The target was a bacterial plasmid stabilization system protein: MAHSVFIPDCAKDDYREIRKYVNRKFGKAVRDSSDQQYKEILKDIGEFPYAGFVPEEAVKLGLQGIRERLVGQTRVIYEIGVRDVYVHMFVSTRRDFMTMLTDRLLKD

The starting binder was a nanobody, numbered sequentially along its chain: QLQLVESGGGLVQAGGSMRLSCAASGTEIIIMMGWHRQAPGKQRELVAKIILDIIIYDDSVKGRFTISRDNTKNTVYLQMNSLKVEDTAVYYCAAKSLRHLDEAYWGQGTQVTVSS

Structure prediction before any mutation:
Amino acid sequence: MAHSVFIPDCAKDDYREIRKYVNRKFGKAVRDSSDQQYKEILKDIGEFPYAGFVPEEAVKLGLQGIRERLVGQTRVIYEIGVRDVYVHMFVSTRRDFMTMLTDRLLKD
Amino acid sequence: QLQLVESGGGLVQAGGSMRLSCAASGTEIIIMMGWHRQAPGKQRELVAKIILDIIIYDDSVKGRFTISRDNTKNTVYLQMNSLKVEDTAVYYCAAKSLRHLDEAYWGQGTQVTVSS
Repeated sequence: MAHSVFIPDCAKDDYREIRKYVNRKFGKAVRDSSDQQYKEILKDIGEFPYAGFVPEEAVKLGLQGIRERLVGQTRVIYEIGVRDVYVHMFVSTRRDFMTMLTDRLLKD
Repeated sequence: QLQLVESGGGLVQAGGSMRLSCAASGTEIIIMMGWHRQAPGKQRELVAKIILDIIIYDDSVKGRFTISRDNTKNTVYLQMNSLKVEDTAVYYCAAKSLRHLDEAYWGQGTQVTVSS
């Protein structure tokens, strides 16, 4: 049974920034191909939520139910619920998601 | 859904010590816990917070207050030493969950009164 995939506004903003970057650097055809890859990975996450890897940051912090999948150089960080998946962020493989999360919280 | 319960407040003499506790209940992943305080007629101000593994203190309490967290119990503590009359306030526990980064959950507050 597939889990419902929820993408909150902050993660949608992450995706929009990645999409803008891909379009600017590589053009529309690559952007459209990239869009399709994200669509496919999100579908796979809903169907097979436990197939993702447990990020090292989640292990260090004892965060339960956090997984990731890769699309190119982007980590898709998500949380597995009972019947849903909550996509927390899209972040570069070169970035620590703990640092990204801390930066978001310090803006307060 | 996250609920926060503070304990440990009360009356203490200047120069004394007090420890506050705040227990969080619920199923959400908690990524920030901390303490704010509000003195009569003043705005609520940050005292200390733990963001993941990073600790931040307001300058007015550095060296006197220590924040710590027990992740197995989802409980945060504030050890307050060398208390001053100006530390008198209602102390509020705050937390943020991974799903709700925009808004903190708040406890009901606990009164700390420091007498000279």

All structures and binding outcomes described here were computed, and none was measured.

## Mutant 1

Incorporating Glu28→Leu + Ile54→Leu + Leu98→Phe into the binder was predicted to leave affinity about the same. In the starting design, Ile54 in CDR2 lay against target Thr102, Leu98 in CDR3 met target His88 and Leu101, and Glu28 had no steady partner. The mutant could not be placed reliably, and the starting design remained the template.

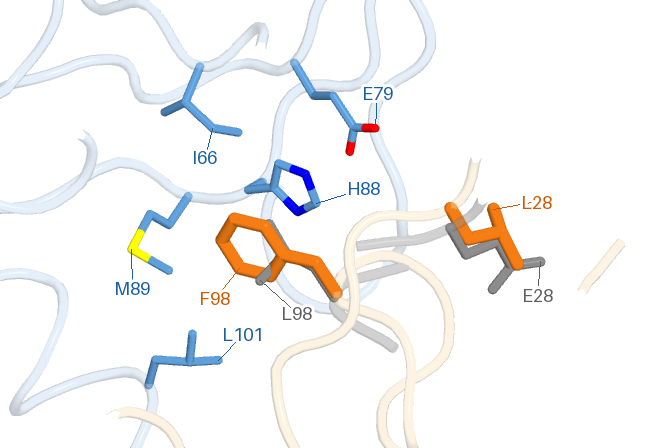
Leu98→Phe and Glu28→Leu, with old side chains in gray, new ones in orange, and target residues including Ile66, His88 and Leu101 in blue. Only one of the repeated predictions is pictured each time, with dashes for its possible hydrogen bonds; some don't hold up in repeat predictions, and the text doesn't count them.

## Mutant 2

When the binder took on Arg99→Lys, its modelled engagement was preserved. Arg99 had formed a salt bridge with target Glu79 and rested on target Tyr86. Retaining the positive charge may have sufficed, although the lysine's position was uncertain. The template kept arginine.

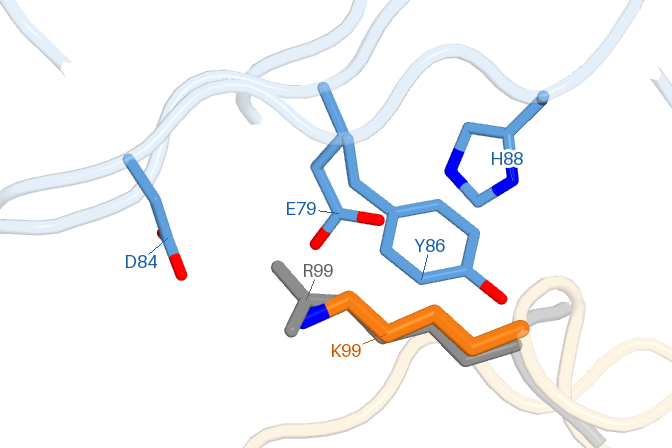
Arg99→Lys with target Glu79, Asp84, Tyr86 and His88.

## Mutant 3

With Ile29→Phe + Ile54→Asp + Arg99→Tyr included, the binder was predicted to underperform the template. Ile29 in CDR1 had touched target Ile66 and Glu79. The changes enlarged that side chain, put an acid where Ile54 had met target Thr102, and removed the charge paired with Glu79. No dependable pose emerged to show which mattered, and none was kept.

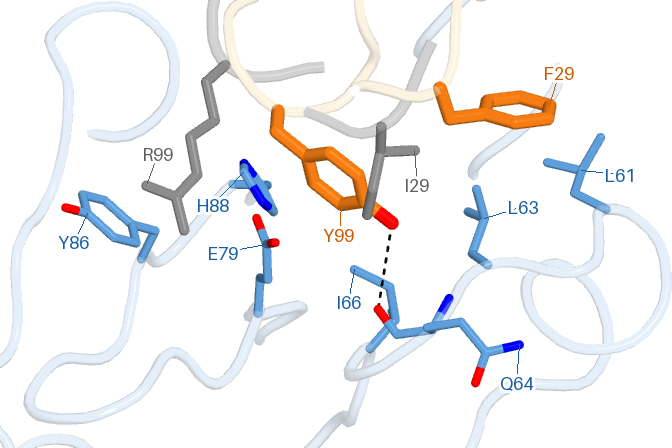
Arg99→Tyr and Ile29→Phe with target Leu63, Ile66, Glu79 and Tyr86.

## Mutant 4

Under Arg99→Val, computed affinity moved downward, so arginine stayed. The new contacts were unresolved, but a short, neutral valine could not replace the salt bridge to target Glu79. Since lysine had been tolerated, the position appeared to prefer a long, positively charged side chain.

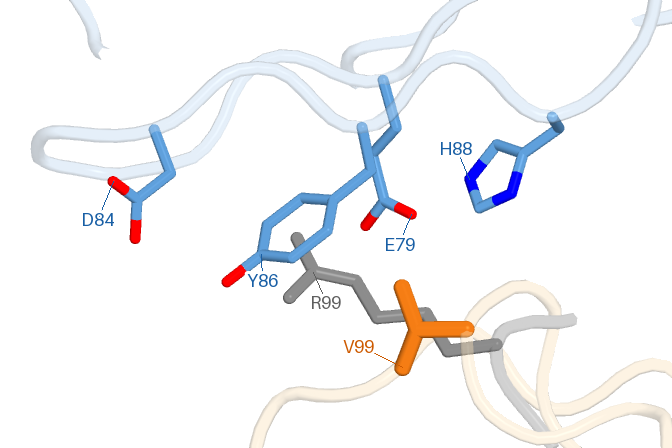
Arg99→Val with target Glu79, Asp84, Tyr86 and His88.

## Mutant 5

Taken together, Ile51→Gln + Lys96→Tyr + Leu98→Tyr appeared to disfavor modelled binding and were dropped. Ile51 had packed against target Leu105 and Leu106, while Lys96 had touched Leu105 and paired with target Asp108. Losing that charge, or adding polar groups at binder positions 51 and 98, could have been costly, but the complex was too uncertain to tell.

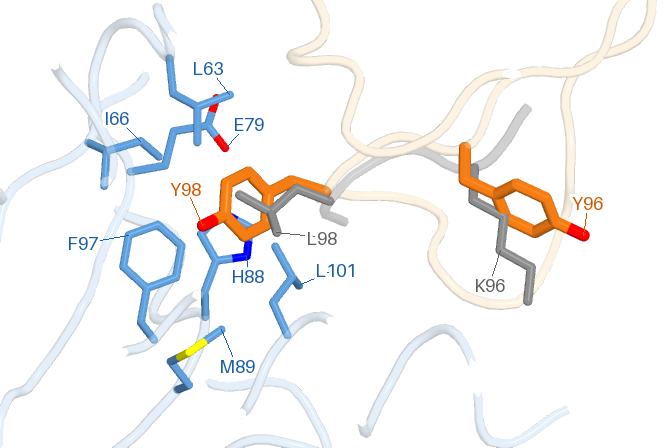
Leu98→Tyr and Lys96→Tyr with target Ile66, His88, Phe97 and Leu101.

## Mutant 6

The prediction for Ile31→Leu + Ile54→Lys + Leu98→Phe was favorable. Where Ile31 had met only target Leu105, leucine also reached target Leu63 and Leu101. Phe98 added target Ile66 to that position's earlier partners, whereas Lys54 only grazed target Thr102. Elsewhere, binder Leu52 gained target Thr102 and Leu105, and binder Lys96 formed a hydrogen bond to the Leu105 backbone.

Fuller coverage of nonpolar surface was a plausible cause. No single change could be credited, however, and Phe98 had brought no evident gain among the changes of mutant 1. This mutant became the template.

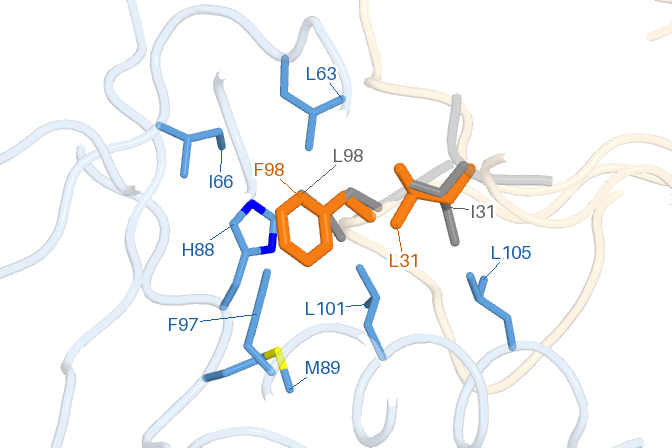
Leu98→Phe and Ile31→Leu with target Leu63, Ile66, His88, Leu101 and Leu105.

## Mutant 7

Incorporating Ile29→Leu + Phe98→Leu + Arg99→Lys reduced predicted affinity, and the template stood. Ile29 had packed against target Leu63, Ile66 and Glu79, but leucine merely brushed Leu63 and Gln64. Leu98 lost target Leu101, and Lys99 kept its packing on target Tyr86 but lost the hydrogen bond to it and the Glu79 salt bridge. New hydrogen bonds, from the Leu98 backbone to target His88 and from binder Lys49 to the target Leu106 backbone, apparently did not compensate.

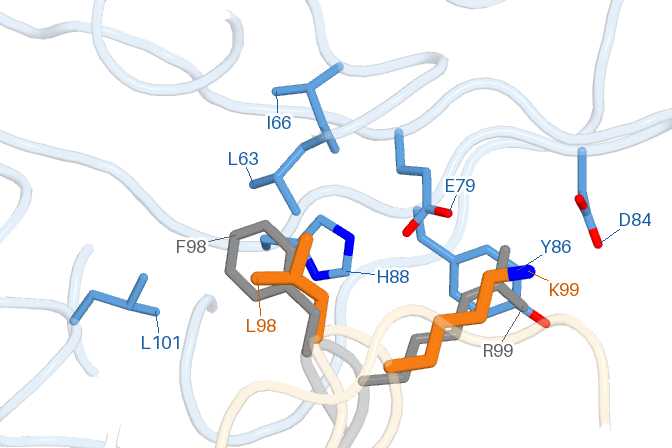
Phe98→Leu and Arg99→Lys with target Ile66, Glu79, Tyr86, His88 and Leu101.

## Mutant 8

When the binder took on Leu31→Thr + Lys96→Glu + Asp102→Arg, its predicted engagement was severely impaired. Leu31 had lain among target leucines, Lys96 had hydrogen-bonded to the backbone of target Leu105 and Lys107, and Asp102 had skimmed target Asp108. No credible pose was found, but threonine offered less nonpolar surface, and glutamate could not donate lysine's hydrogen bonds. The set was discarded.

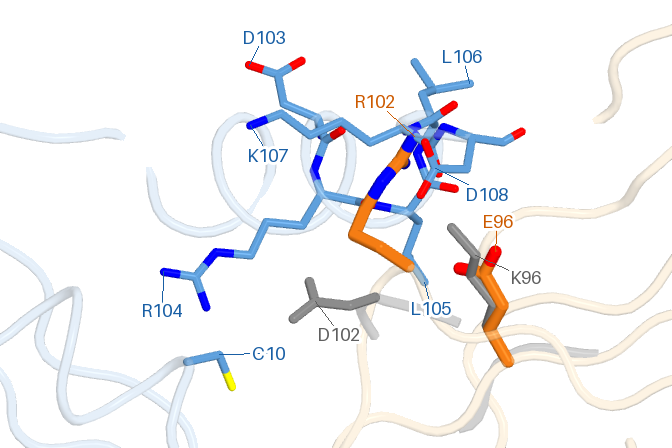
Asp102→Arg and Lys96→Glu, laid onto the template's pose, with target Cys10, Leu105, Lys107 and Asp108.

## Mutant 9

On its own, Met32→Ile appeared to disfavor computed binding and was not kept. Isoleucine packed against target Leu105, which methionine had scarcely reached, and binder Lys54 settled on target Thr102. However, binder Leu31 lost target Leu63, and binder Lys96 lost both its packing and its hydrogen bond with Leu105. The β-branched residue may have gained its contact by disturbing its neighbors.

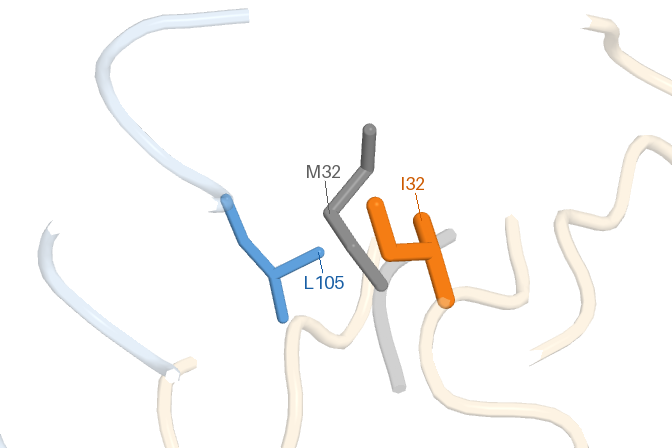
Met32→Ile with target Leu105.

## Mutant 10

For Ile51→His, the prediction was unfavorable, and isoleucine stayed. Histidine retained target Leu105 and Leu106 and added Thr102, but the adjacent binder Leu52 lost target Leu101 and Thr102. A rigid, polar ring probably fitted this leucine-rich stretch of helix poorly.

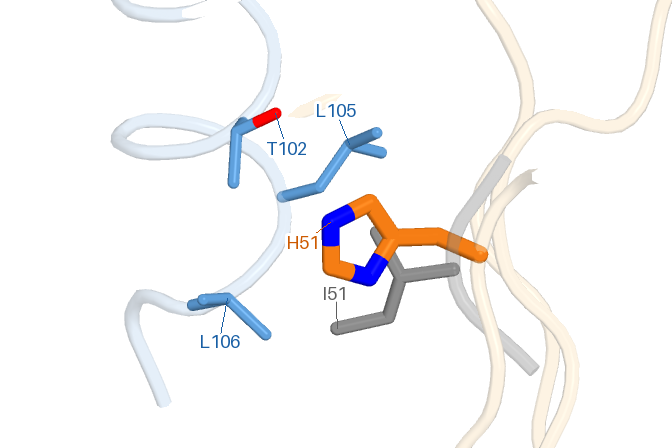
Ile51→His with target Thr102, Leu105 and Leu106.

## Mutant 11

Incorporating Leu52→Phe + Arg99→Asn + Leu101→Trp sharply reduced predicted affinity. Leu52 had nestled among target Leu61, Met98, Leu101, Thr102 and Leu105, and the binder's own Leu101 had met target Leu101, Arg104 and Leu105. Larger rings may have crowded these sites, while asparagine removed the charge facing target Glu79. The mutant's geometry remained undetermined, and the template was unchanged.

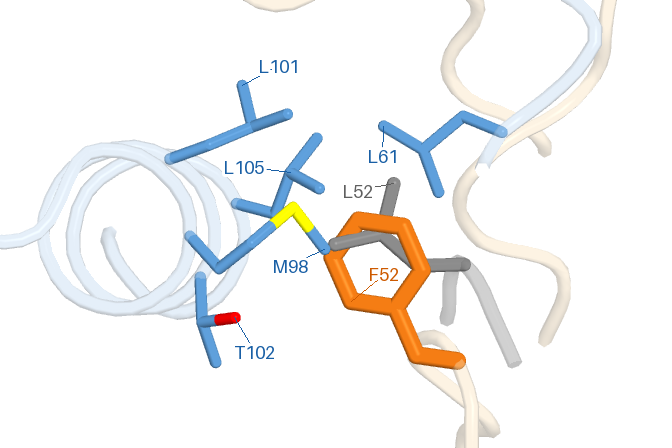
Leu52→Phe with target Leu61, Met98, Leu101, Thr102 and Leu105.

## Mutant 12

Once the binder took on Ile51→Leu + Leu52→Arg + Arg99→Glu, its modelled engagement was greatly impaired. Arginine brought a charge to the largely nonpolar site of Leu52, and glutamate put a like charge where Arg99 had paired with target Glu79. Either could have hurt, though no trustworthy pose supported the inference. None of the changes was carried forward.

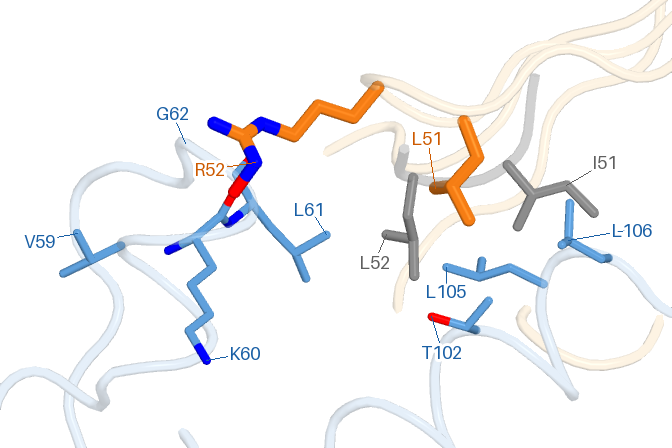
Leu52→Arg and Ile51→Leu with target Leu61, Thr102, Leu105 and Leu106.

## Mutant 13

With Ile51→Ala + Asp53→Glu + Ile56→Val included, the binder was expected to outbind the template. Ala51 still met target Leu105 and Leu106, and Val56 packed against Leu106, which Ile56 had only grazed. Position 53 had no steady contact before or after. Binder Met32 gained target Leu105, and binder Lys49 both touched Leu106 and hydrogen-bonded to its backbone.

Smaller side chains may have let CDR2 settle closer to the helix, even as binder Ile29 lost target Ile66 and Glu79 and binder Leu31 lost target Leu63. All three changes entered the template.

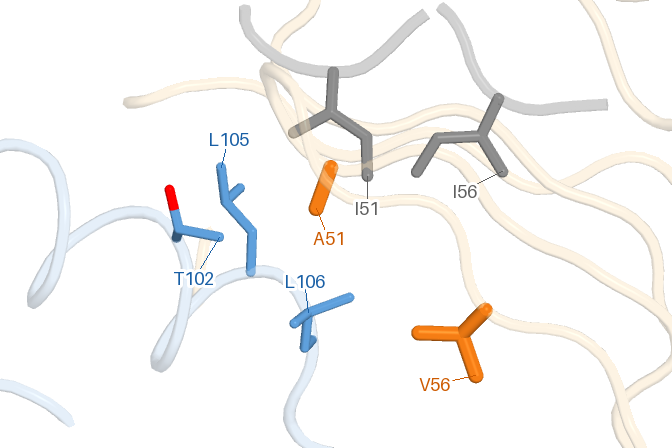
Ile51→Ala and Ile56→Val with target Thr102, Leu105 and Leu106.

## Mutant 14

Under Asp102→Gly, computed affinity hardly moved. Aspartate had touched target Cys10 and hydrogen-bonded to its backbone. Glycine made no lasting contact, and binder Arg99 also lost its packing on target Tyr86. These interactions seemed dispensable here, though the template retained aspartate.

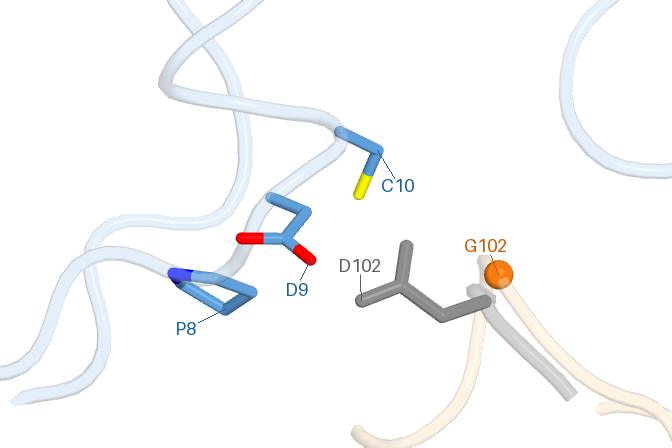
Asp102→Gly with target Pro8, Asp9 and Cys10.

## Mutant 15

As a group, Lys49→Tyr + Leu52→Val + Leu101→Phe appeared neutral for predicted binding and were not adopted. Tyr49 still touched target Leu106 but lacked the hydrogen bond. Val52 exchanged target Thr102 and Leu105 for Leu61 and Met98, and Phe101 exchanged target Leu101 and Leu105 for Cys10. CDR1 gained packing while binder Lys96 and Phe98 lost contacts, so gains and losses may have cancelled.

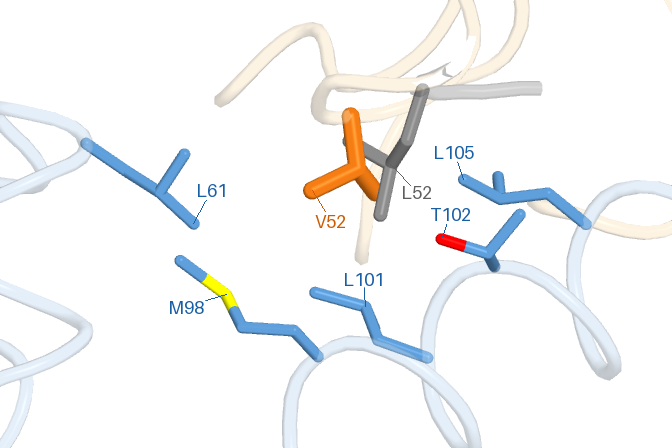
Leu52→Val with target Leu61, Met98, Leu101, Thr102 and Leu105.

## Mutant 16

Ser97→Thr was computed to be favorable and joined the template. Neither residue touched the target steadily, and the backbone of binder Phe98 lost a hydrogen bond to target His88, so the contacts did not explain the gain. Threonine may have steadied the CDR3 loop.

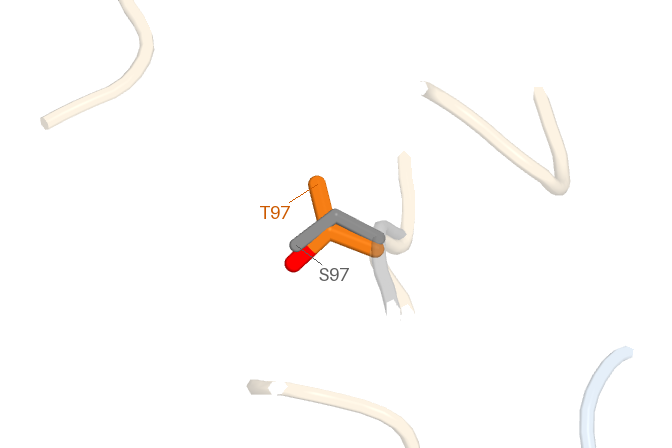
Ser97→Thr, with no target residue close enough to be drawn.

## The resulting design

Mutant 16 was the best overall, with far better predicted binding than the starting design and a confidently modelled interface. It carried Ile31→Leu + Ile51→Ala + Asp53→Glu + Ile54→Lys + Ile56→Val + Ser97→Thr + Leu98→Phe.

Its sequence was: QLQLVESGGGLVQAGGSMRLSCAASGTEIILMMGWHRQAPGKQRELVAKIALEKIVYDDSVKGRFTISRDNTKNTVYLQMNSLKVEDTAVYYCAAKTFRHLDEAYWGQGTQVTVSS

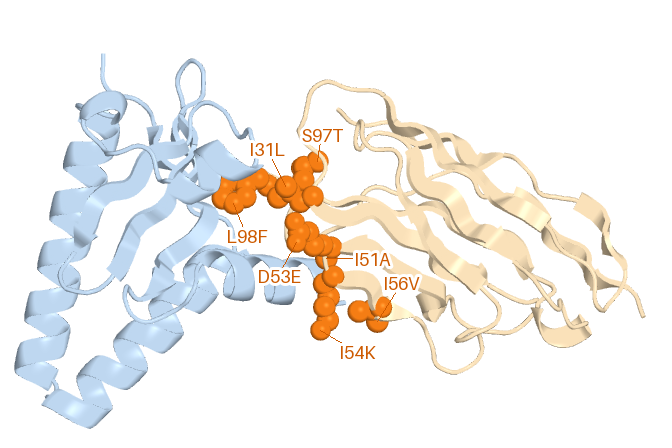
The whole final complex, with the target in pale blue, the binder in pale orange and side chains that differ from the start as orange spheres.

The predictions favored close nonpolar coverage of the target helix bearing Leu101, Thr102, Leu105 and Leu106. Binder Leu31, Met32, Leu52 and Leu101 supplied it, together with the small Ala51 and Val56. Binder Phe98 set an aromatic ring among target Leu63, Ile66, Ile77, His88, Met89, Phe97 and Leu101, and threonine was preferred to serine beside it at position 97.

Around this core, the favored design used long, positive side chains: Arg99 paired with target Glu79, Lys96 bonded to the target backbone at Leu105 and Lys107, and Lys49 reached target Leu106 and Asp108. Binder Lys49 and Asp102 nevertheless appeared replaceable.

The clearest things to avoid, each tested alone, were valine at binder position 99, isoleucine at 32 and histidine at 51. On the weaker evidence of combined changes, the predictions also favored keeping lysine at 96, keeping acids away from 99, and giving position 52 an aliphatic side chain rather than an aromatic or charged one.